Target, a DUF4268 domain-containing protein from Bacteroidota (possibly a single domain of it): MGYEYKIVTKLTEKQIAEIQDLLVTNIIFDKKYEFNSKMFWDFRQPENNGEMPNISIIFENDGIYVCQYSSSYLWNHLGDLKNYIKTQKIKFKLIDYQD

Starting design, a 92-residue minibinder: NRRKRIRKLVRENKEELAGSVSSSEAKSAAPIFRYYALFGGKISDIFLESIKSVTSEDDAKAIFKLKKFLKKKFGGDIEDAIDFLRELAAIL

Predicted starting complex, target first:
């Protein structure tokens, strides 16, 4: 599994809001912000005092871009997002930018 | 077209880069470069200390060497560099 994915799907406003609530309650959630009309959600391990977060999630028009910046595998912290998509039976396609 | 040009450049440089960069280092480099690109950054804005905050020192040094190579090949065009890194990661 690579370090860079896009979950290609159309989400309702309610689904976007519920996913954003899951992200903000994640134990390694760092901050959210808007830049160039995109919403960014950064996740940071406590020992990371540098400029970059460990994970970024970016909401785009056709889906959700997800990436990690470190060789440490941190996707376990995104299990709630995966479970939400499954339980809501949201149809999607997965782009793995690195495979 | 642009995709074919990028793939050609990857093939032409694969042997040299395979000796200096691992598959995991190439995989990490693409999202790091994309992070800077999302904020309007250029290849020159990518600093070694920023890379070291999210990966090992050895990996960071290898990725920083990739930065220098990509700046030489693409100048300030970080989107071409990201596309190069994605293609490189797929074949290493």
């Amino acid at each position: 599994m690579g370090y860079e994915y896009k979950i290609v799907t159309k989400l309702t406003e309610k689904q976007i809001a519920e996913i954003q609530d899951l992200l903000v309650t994640n134990i390694i959630f760092d901050k959210k912000y808007e830049f160039n009309s995109k919403m960014f959600w950064d996740f940071r391990q406590p020992e990371n005092n540098g400029e970059m977060p460990n994970i970024s999630i970016i909401f785009e028009n056709d889906g959700i871009y997800v990436c990690q910046y470190s060789s440490s595998y941190l996707w376990n912290h995104l299990g709630d997002l995966k479970n939400y998509i499954k339980t809501q039976k949201i149809k999607f396609k997965l782009i793995d930018y690195q495979d | 077209n642009r995709r074919k040009r990028i793939r050609k450049l990857v093939r032409e440089n694969k042997e040299e880069l395979a000796g200096s960069v691992s598959s995991s280092e190439a995989k990490s480099a693409a999202p790091i470069f994309r992070y800077y690109a999302l904020f309007g950054g250029k290849i020159s804005d990518i600093f070694l200390e920023s890379i070291k905050s999210v990966t090992s020192e050895d990996d960071a040094k290898a990725i920083f060497k990739l930065k220098k190579f990509l700046k030489k090949k693409f100048g300030g065009d970080i989107e071409d560099a990201i596309d190069f890194l994605r293609e490189l990661a797929a074949i290493l």

The site was a set of target strands bearing the aromatic residues Y33, F35, F40 and Y65, bordered by loops carrying Y3, M52, P53, Y69 and Q98. Binder helix 2 made most of the contacts, through residues from K27 to F39. Helix 3 lay against the target loop at G50 to M52, and binder R86 in helix 5 formed a salt bridge with target E4. All structures and outcomes were computed rather than measured, with each effect judged by comparing predicted interfaces. Every substitution was made in the binder, and each candidate was compared with the working design, the best one up to that point.

Candidate 1, R34->K in helix 2, ranked far worse. The arginine had rested against target Y65, whereas the lysine variant could not be placed reliably on the target. Since lysine keeps the positive charge, arginine's longer reach or flat guanidinium group may have mattered more than charge alone.

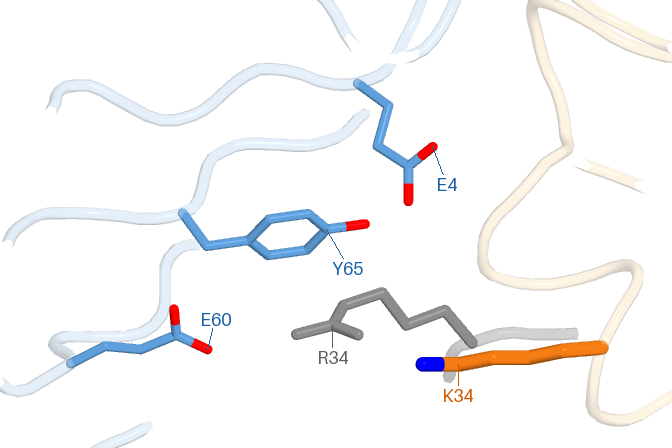
R34->K overlaid on the earlier pose, with the old side chain in gray, the new one in orange, and target E4, E60 and Y65 in blue. Throughout, dashed lines are the polar contacts of just the one model drawn; only those that persist from model to model count as bonds in the text.

Candidate 2 combined K27->W and F39->W in helix 2 and was a far poorer predicted binder. K27 had touched target Y3 and Q98, with a backbone hydrogen bond to the latter, while F39 had sat among target Y33, F35 and F40. No dependable complex emerged. Either tryptophan could have been too bulky.

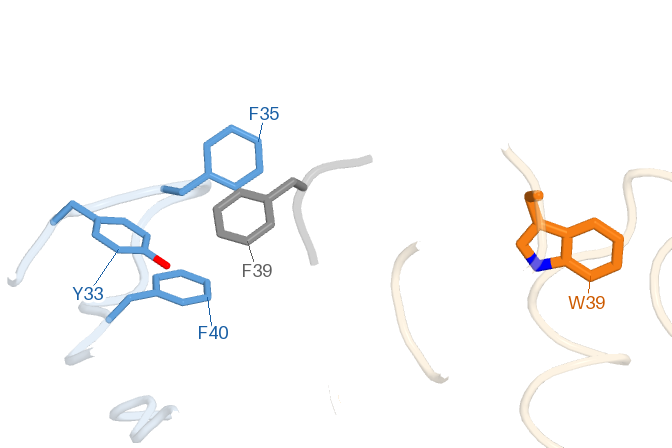
F39->W overlaid on the earlier pose, beside target Y33, F35 and F40.

Candidate 3, R34->Y, was predicted to bind much more weakly. A tyrosine can in principle stack on another, such as target Y65, but the binding mode became uncertain. A flat, neutral ring apparently could not stand in for arginine.

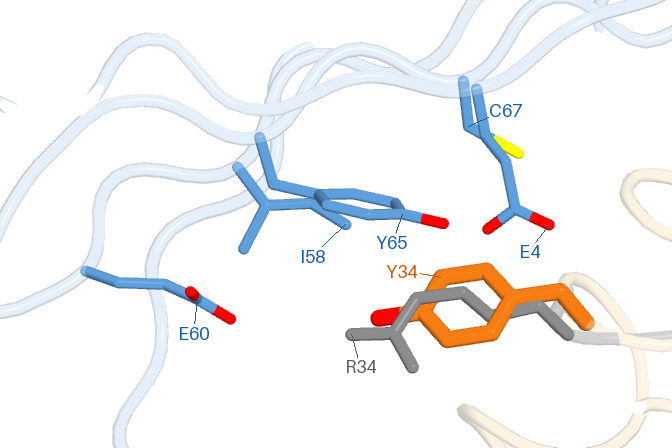
R34->Y with target E4, I58, E60, Y65 and C67.

Candidate 4 carried G40->V, in the loop after helix 2, and underperformed heavily in silico. The glycine had made no lasting contact with the target, so contacts did not explain why the pose became unreliable. Possibly the turn needed backbone angles that a branched valine adopts poorly.

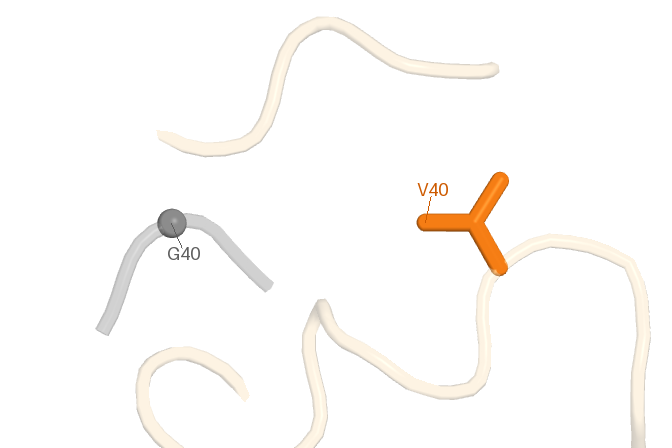
G40->V overlaid on the earlier pose, with no target residue near enough to draw.

Candidate 5 paired L38->M in helix 2 with A90->K in helix 5 and was a better predicted binder. Methionine kept the leucine's contact with target F40, and lysine reached target Q98, where alanine had had no regular partner. A more flexible hydrophobic chain or the added reach could have helped, but this candidate did not separate them. Both entered the working design.

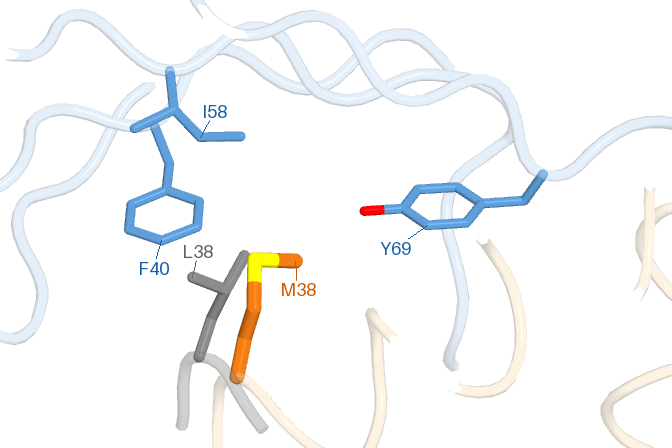
L38->M with target F40, I58 and Y69.

Candidate 6, I32->V in helix 2 with S53->Y in helix 3, ranked worse. Valine still met target M52, and tyrosine lay along target N48, N49 and G50, a loop the serine had only grazed. However, binder S50 lost its hydrogen bond to target E51, and binder V54 lost contact with target Y69. The pair may have shifted helix 3 at a cost that outweighed the new packing.

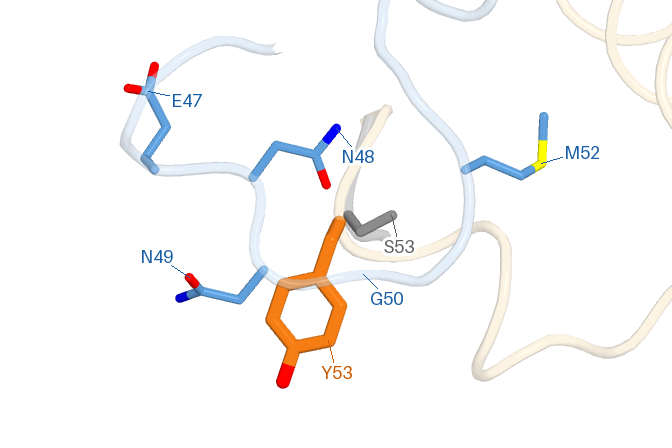
S53->Y with target E47, N48, N49, G50 and M52.

Candidate 7, I32->A, was predicted to bind far more weakly. Isoleucine had packed against target M52, and with alanine no clear binding mode remained. A lone methyl group was probably too small to cover that hydrophobic side chain.

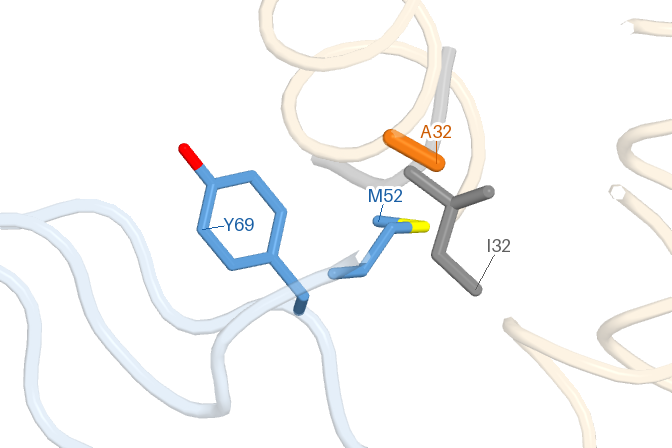
I32->A with target M52 and Y69.

Candidate 8 joined Y35->N in helix 2 to R86->K in helix 5 and ranked far worse. Y35 had covered target M52, P53 and Y69 and hydrogen-bonded to the backbone of target E51. R86 had paired with target E4 and leaned on target Y97. The variant's placement was uncertain, and shortening either side chain could have been responsible.

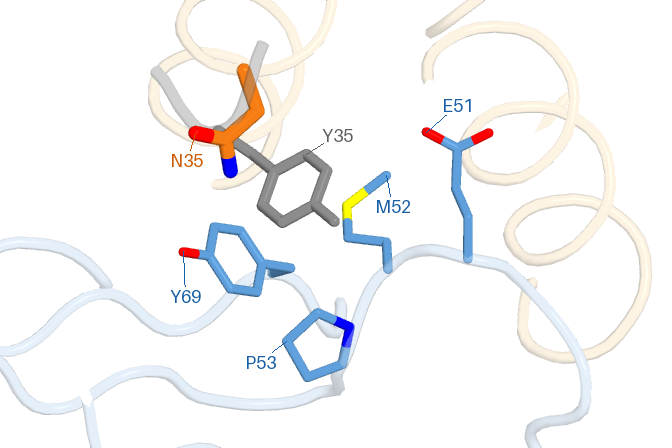
Y35->N overlaid on the earlier pose, near target E51, M52, P53 and Y69.

Candidate 9, K27->S, was a much poorer predicted binder and gave no trustworthy pose. The lysine had engaged target Q98 through both packing and a backbone hydrogen bond. Its long, slender chain may have fitted there in a way that neither serine nor the earlier tryptophan could.

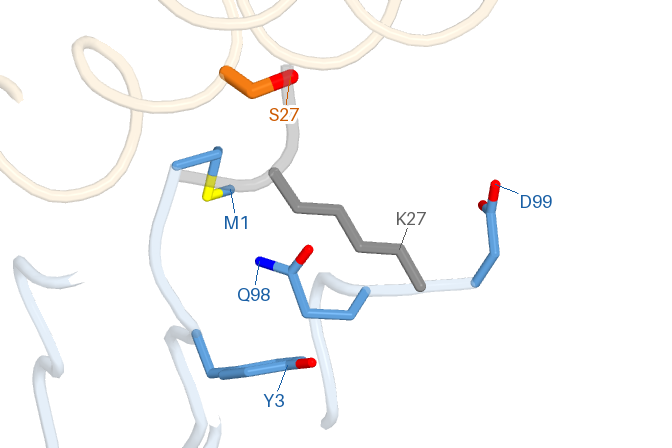
K27->S with target M1, Y3, Q98 and D99.

Candidate 10 made two helix 3 substitutions, S50->N and V54->S, and strongly underperformed in silico. S50 had hydrogen-bonded to target E51, and V54 had nestled against target M52, Y69 and S70. The complex was no longer well defined. Putting a hydroxyl in a largely nonpolar spot was a plausible cause, though the asparagine could not be ruled out.

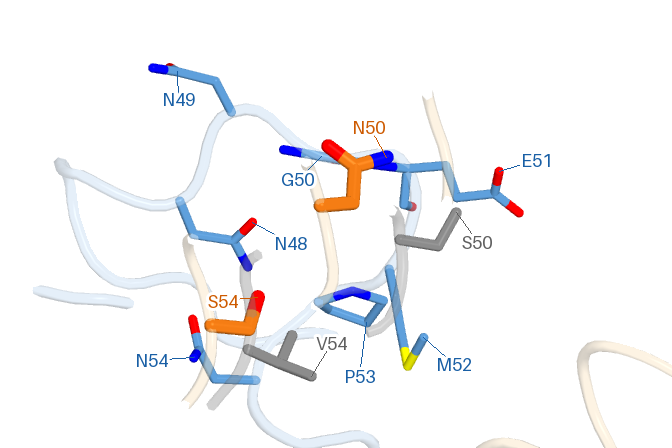
V54->S and S50->N overlaid on the earlier pose, along target N48 to N54.

Candidate 11, F39->I with V54->E, was predicted to bind much more weakly, and its position on the target was unresolved. Isoleucine removed the ring that had met target Y33, F35 and F40, while glutamate introduced a charge where valine had touched target M52 and Y69. Lost aromatic packing, a buried charge or both could have accounted for this.

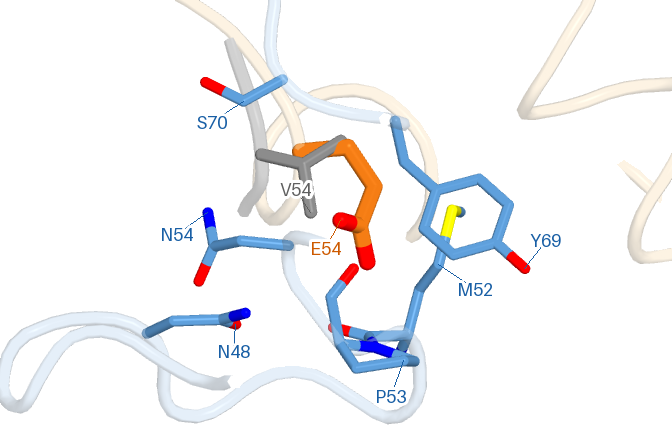
V54->E overlaid on the earlier pose, with target residues including M52, Y69 and S70.

Candidate 12, Y35->L, ranked far worse and yielded no convincing complex. Leucine is hydrophobic but lacks the ring that had spread over target M52, P53 and Y69, and its side chain cannot hydrogen-bond to the backbone of target E51. The position seemed to need reach or a polar tip as well as nonpolar surface.

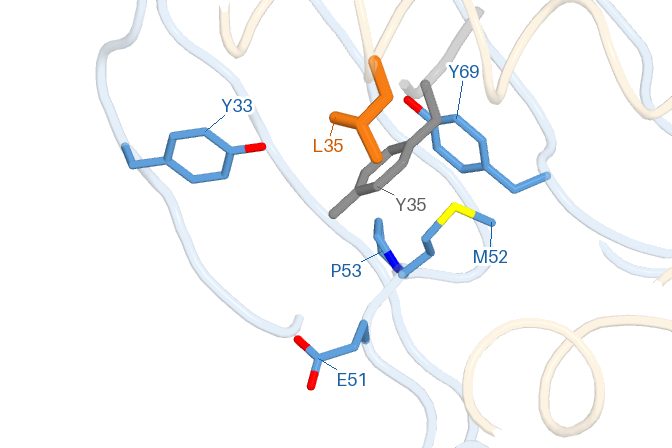
Y35->L with target Y33, E51, M52, P53 and Y69.

Candidate 13, R34->D, was a far poorer predicted binder. In the working design the arginine lay against target C67, and with aspartate the pose was unreliable. Repulsion from target E4 may have contributed, but the lysine and tyrosine results pointed more broadly to arginine's combination of length, shape and charge.

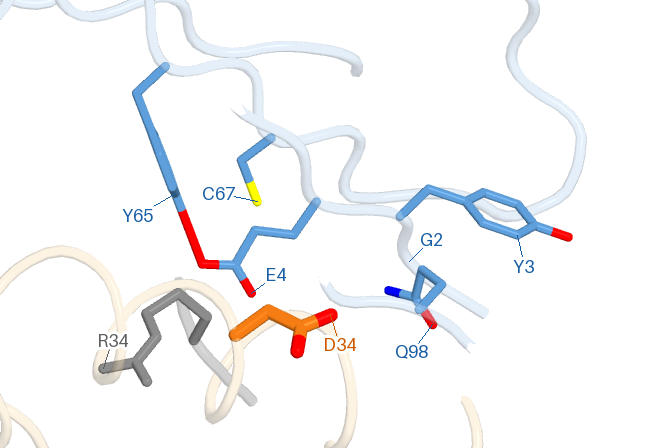
R34->D with target G2, Y3, E4, Y65, C67 and Q98.

Candidate 14, S50->D in helix 3, outperformed the working design in silico. The hydrogen bond to target E51 disappeared, and aspartate found no steady partner. Elsewhere, binder S28, P31 and I32 gained contacts with target S71, C67 and Y69, respectively. The benefit may therefore have been indirect, through a reseating of helix 2. D50 was carried forward.

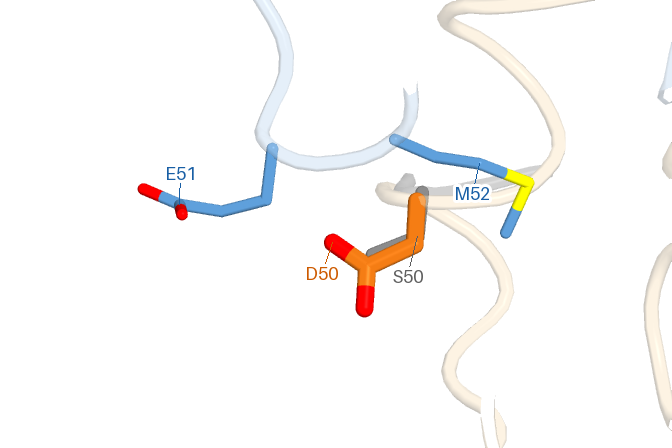
S50->D with target E51 and M52.

Candidate 15, P31->G in helix 2, was predicted to bind far more tightly. Proline had pressed on target Y3, E4, C67, Q68 and Y69, whereas glycine only skimmed the surface. Binder K27 now reached target G2, and binder S28 traded packing on target Y3 and S71 for a hydrogen bond to the backbone of target Y69. Removing the rigid ring probably let the helix settle more comfortably, even though binder T55 lost its hydrogen bond to target S71 and binder R34 came near the like charge of target K38. G31 joined the working design.

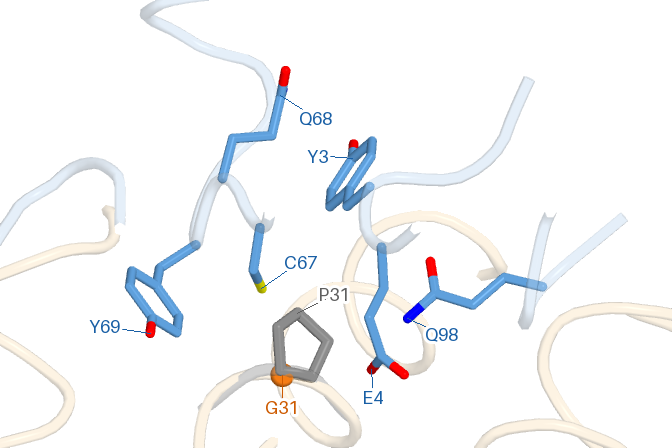
P31->G with target Y3, E4, C67, Q68, Y69 and Q98.

Candidate 16, S24->E with M38->L, both in helix 2, ranked worse. Position 24 only brushed target Y3 in either form. Methionine had by now spanned target F40, I58 and Y65, and leucine kept only F40, although binder S28 regained target Y3. The reduced hydrophobic coverage was the likelier cause, but it was not isolated from the glutamate.

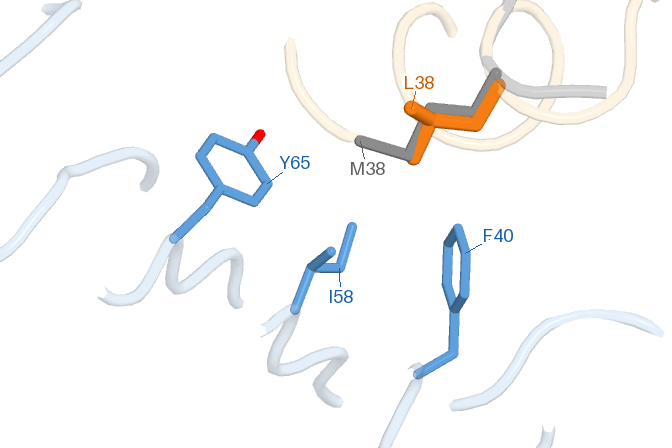
M38->L with target F40, I58 and Y65.

Candidate 17, A89->M in helix 5, was a much poorer predicted binder. Methionine lay against target Q98, which alanine had scarcely reached, but binder K90 lost that same partner and binder K27 lost target G2. Binder R34 left target K38 and formed a salt bridge with target E4, a seemingly favorable exchange that did not compensate. The larger side chain may have crowded its neighbors.

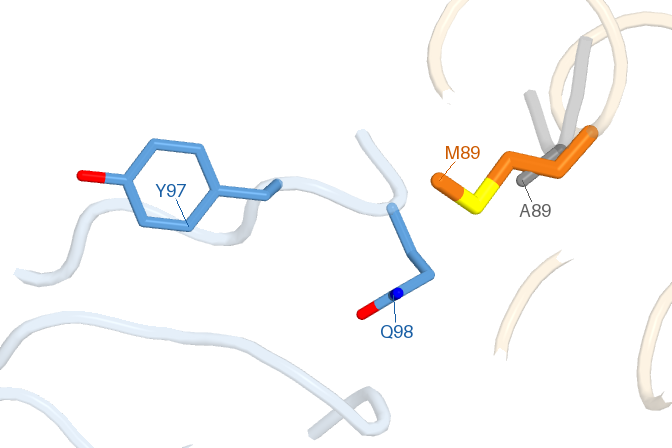
A89->M with target Y97 and Q98.

Candidate 18, Y35->R with K90->L, underperformed in silico. Arginine retained target P53 and Y69, hydrogen-bonded to target Y33 and S56, and formed a salt bridge with target D42. However, binder positions 35 and 36 both lost contact with target M52. Leucine kept the lysine's contacts with target Q98 and D99, without its charge, and binder S53 gained target G50. The new polar bonds may not have repaid the uncovering of target M52 or the charge lost beside target D99.

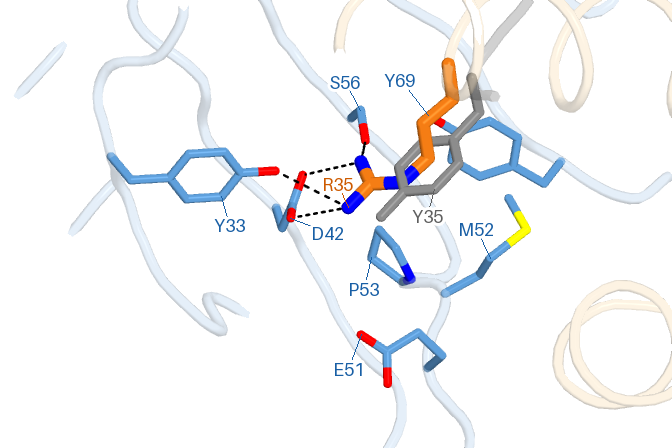
Y35->R with target residues including Y33, D42, M52 and S56.

Candidate 19, A30->T in helix 2, was predicted to bind far more weakly. Both side chains made only glancing contact with target E4 and Q98, so local contacts explained little. Elsewhere, binder K27 lost target G2, binder R34 moved away from target K38, binder S28 returned to target Y3 and S71, and binder T55 again bonded to target S71. This resembled the arrangement before P31->G, suggesting that the branched threonine disturbed the seating of the helix.

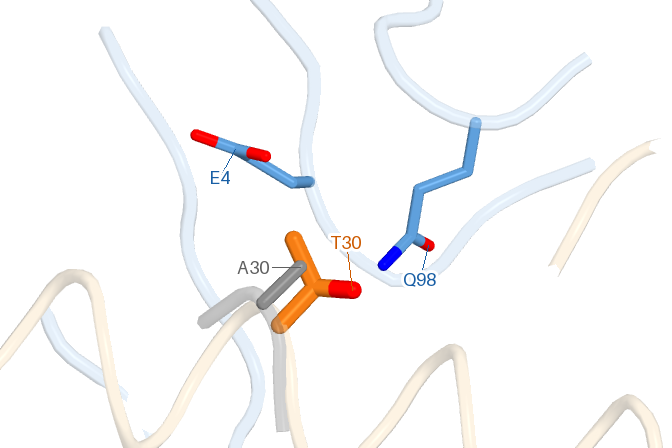
A30->T with target E4 and Q98.

The best design overall was candidate 15, which carried P31->G, L38->M, S50->D and A90->K and ranked far better than the start, with a confidently predicted interface: NRRKRIRKLVRENKEELAGSVSSSEAKSAAGIFRYYAMFGGKISDIFLEDIKSVTSEDDAKAIFKLKKFLKKKFGGDIEDAIDFLRELAKIL

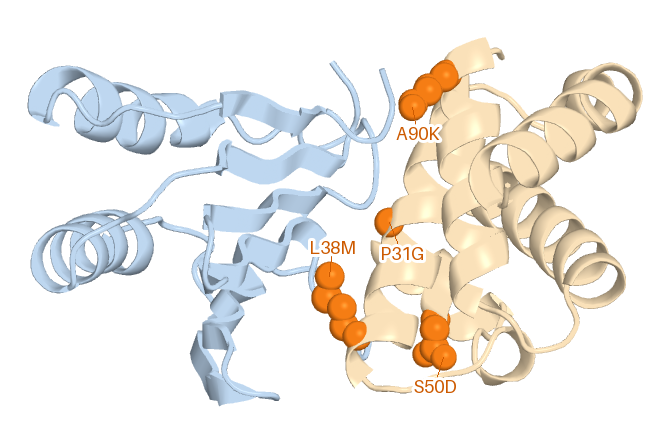
The whole final complex, with the target in pale blue, the binder in pale orange and the side chains that differ from the start as orange spheres.

Against this target, the predictions favored a binder whose helix 2 had very small residues at positions 30 and 31 and larger ones around them. Single substitutions supported lysine at 27 against target Q98, isoleucine at 32 on target M52, arginine at 34, and tyrosine at 35 across target M52, P53 and Y69. Paired substitutions gave less direct support to methionine at 38 and phenylalanine at 39 on the target's aromatic strands, a nonpolar valine at 54 beside target M52 and Y69, and basic residues at 86 and 90 near target E4 and D99. Glycine at 40 and aspartate at 50 were preferred despite having no steady target contact.

The predictions disfavored proline at binder position 31, added bulk at 30, 40 or 89, shortened side chains at 27, 32 or 35, and every replacement tried for R34. Extra hydrogen bonds or salt bridges did not by themselves mean tighter predicted binding, and the favored design kept target M52 and the aromatic surface covered.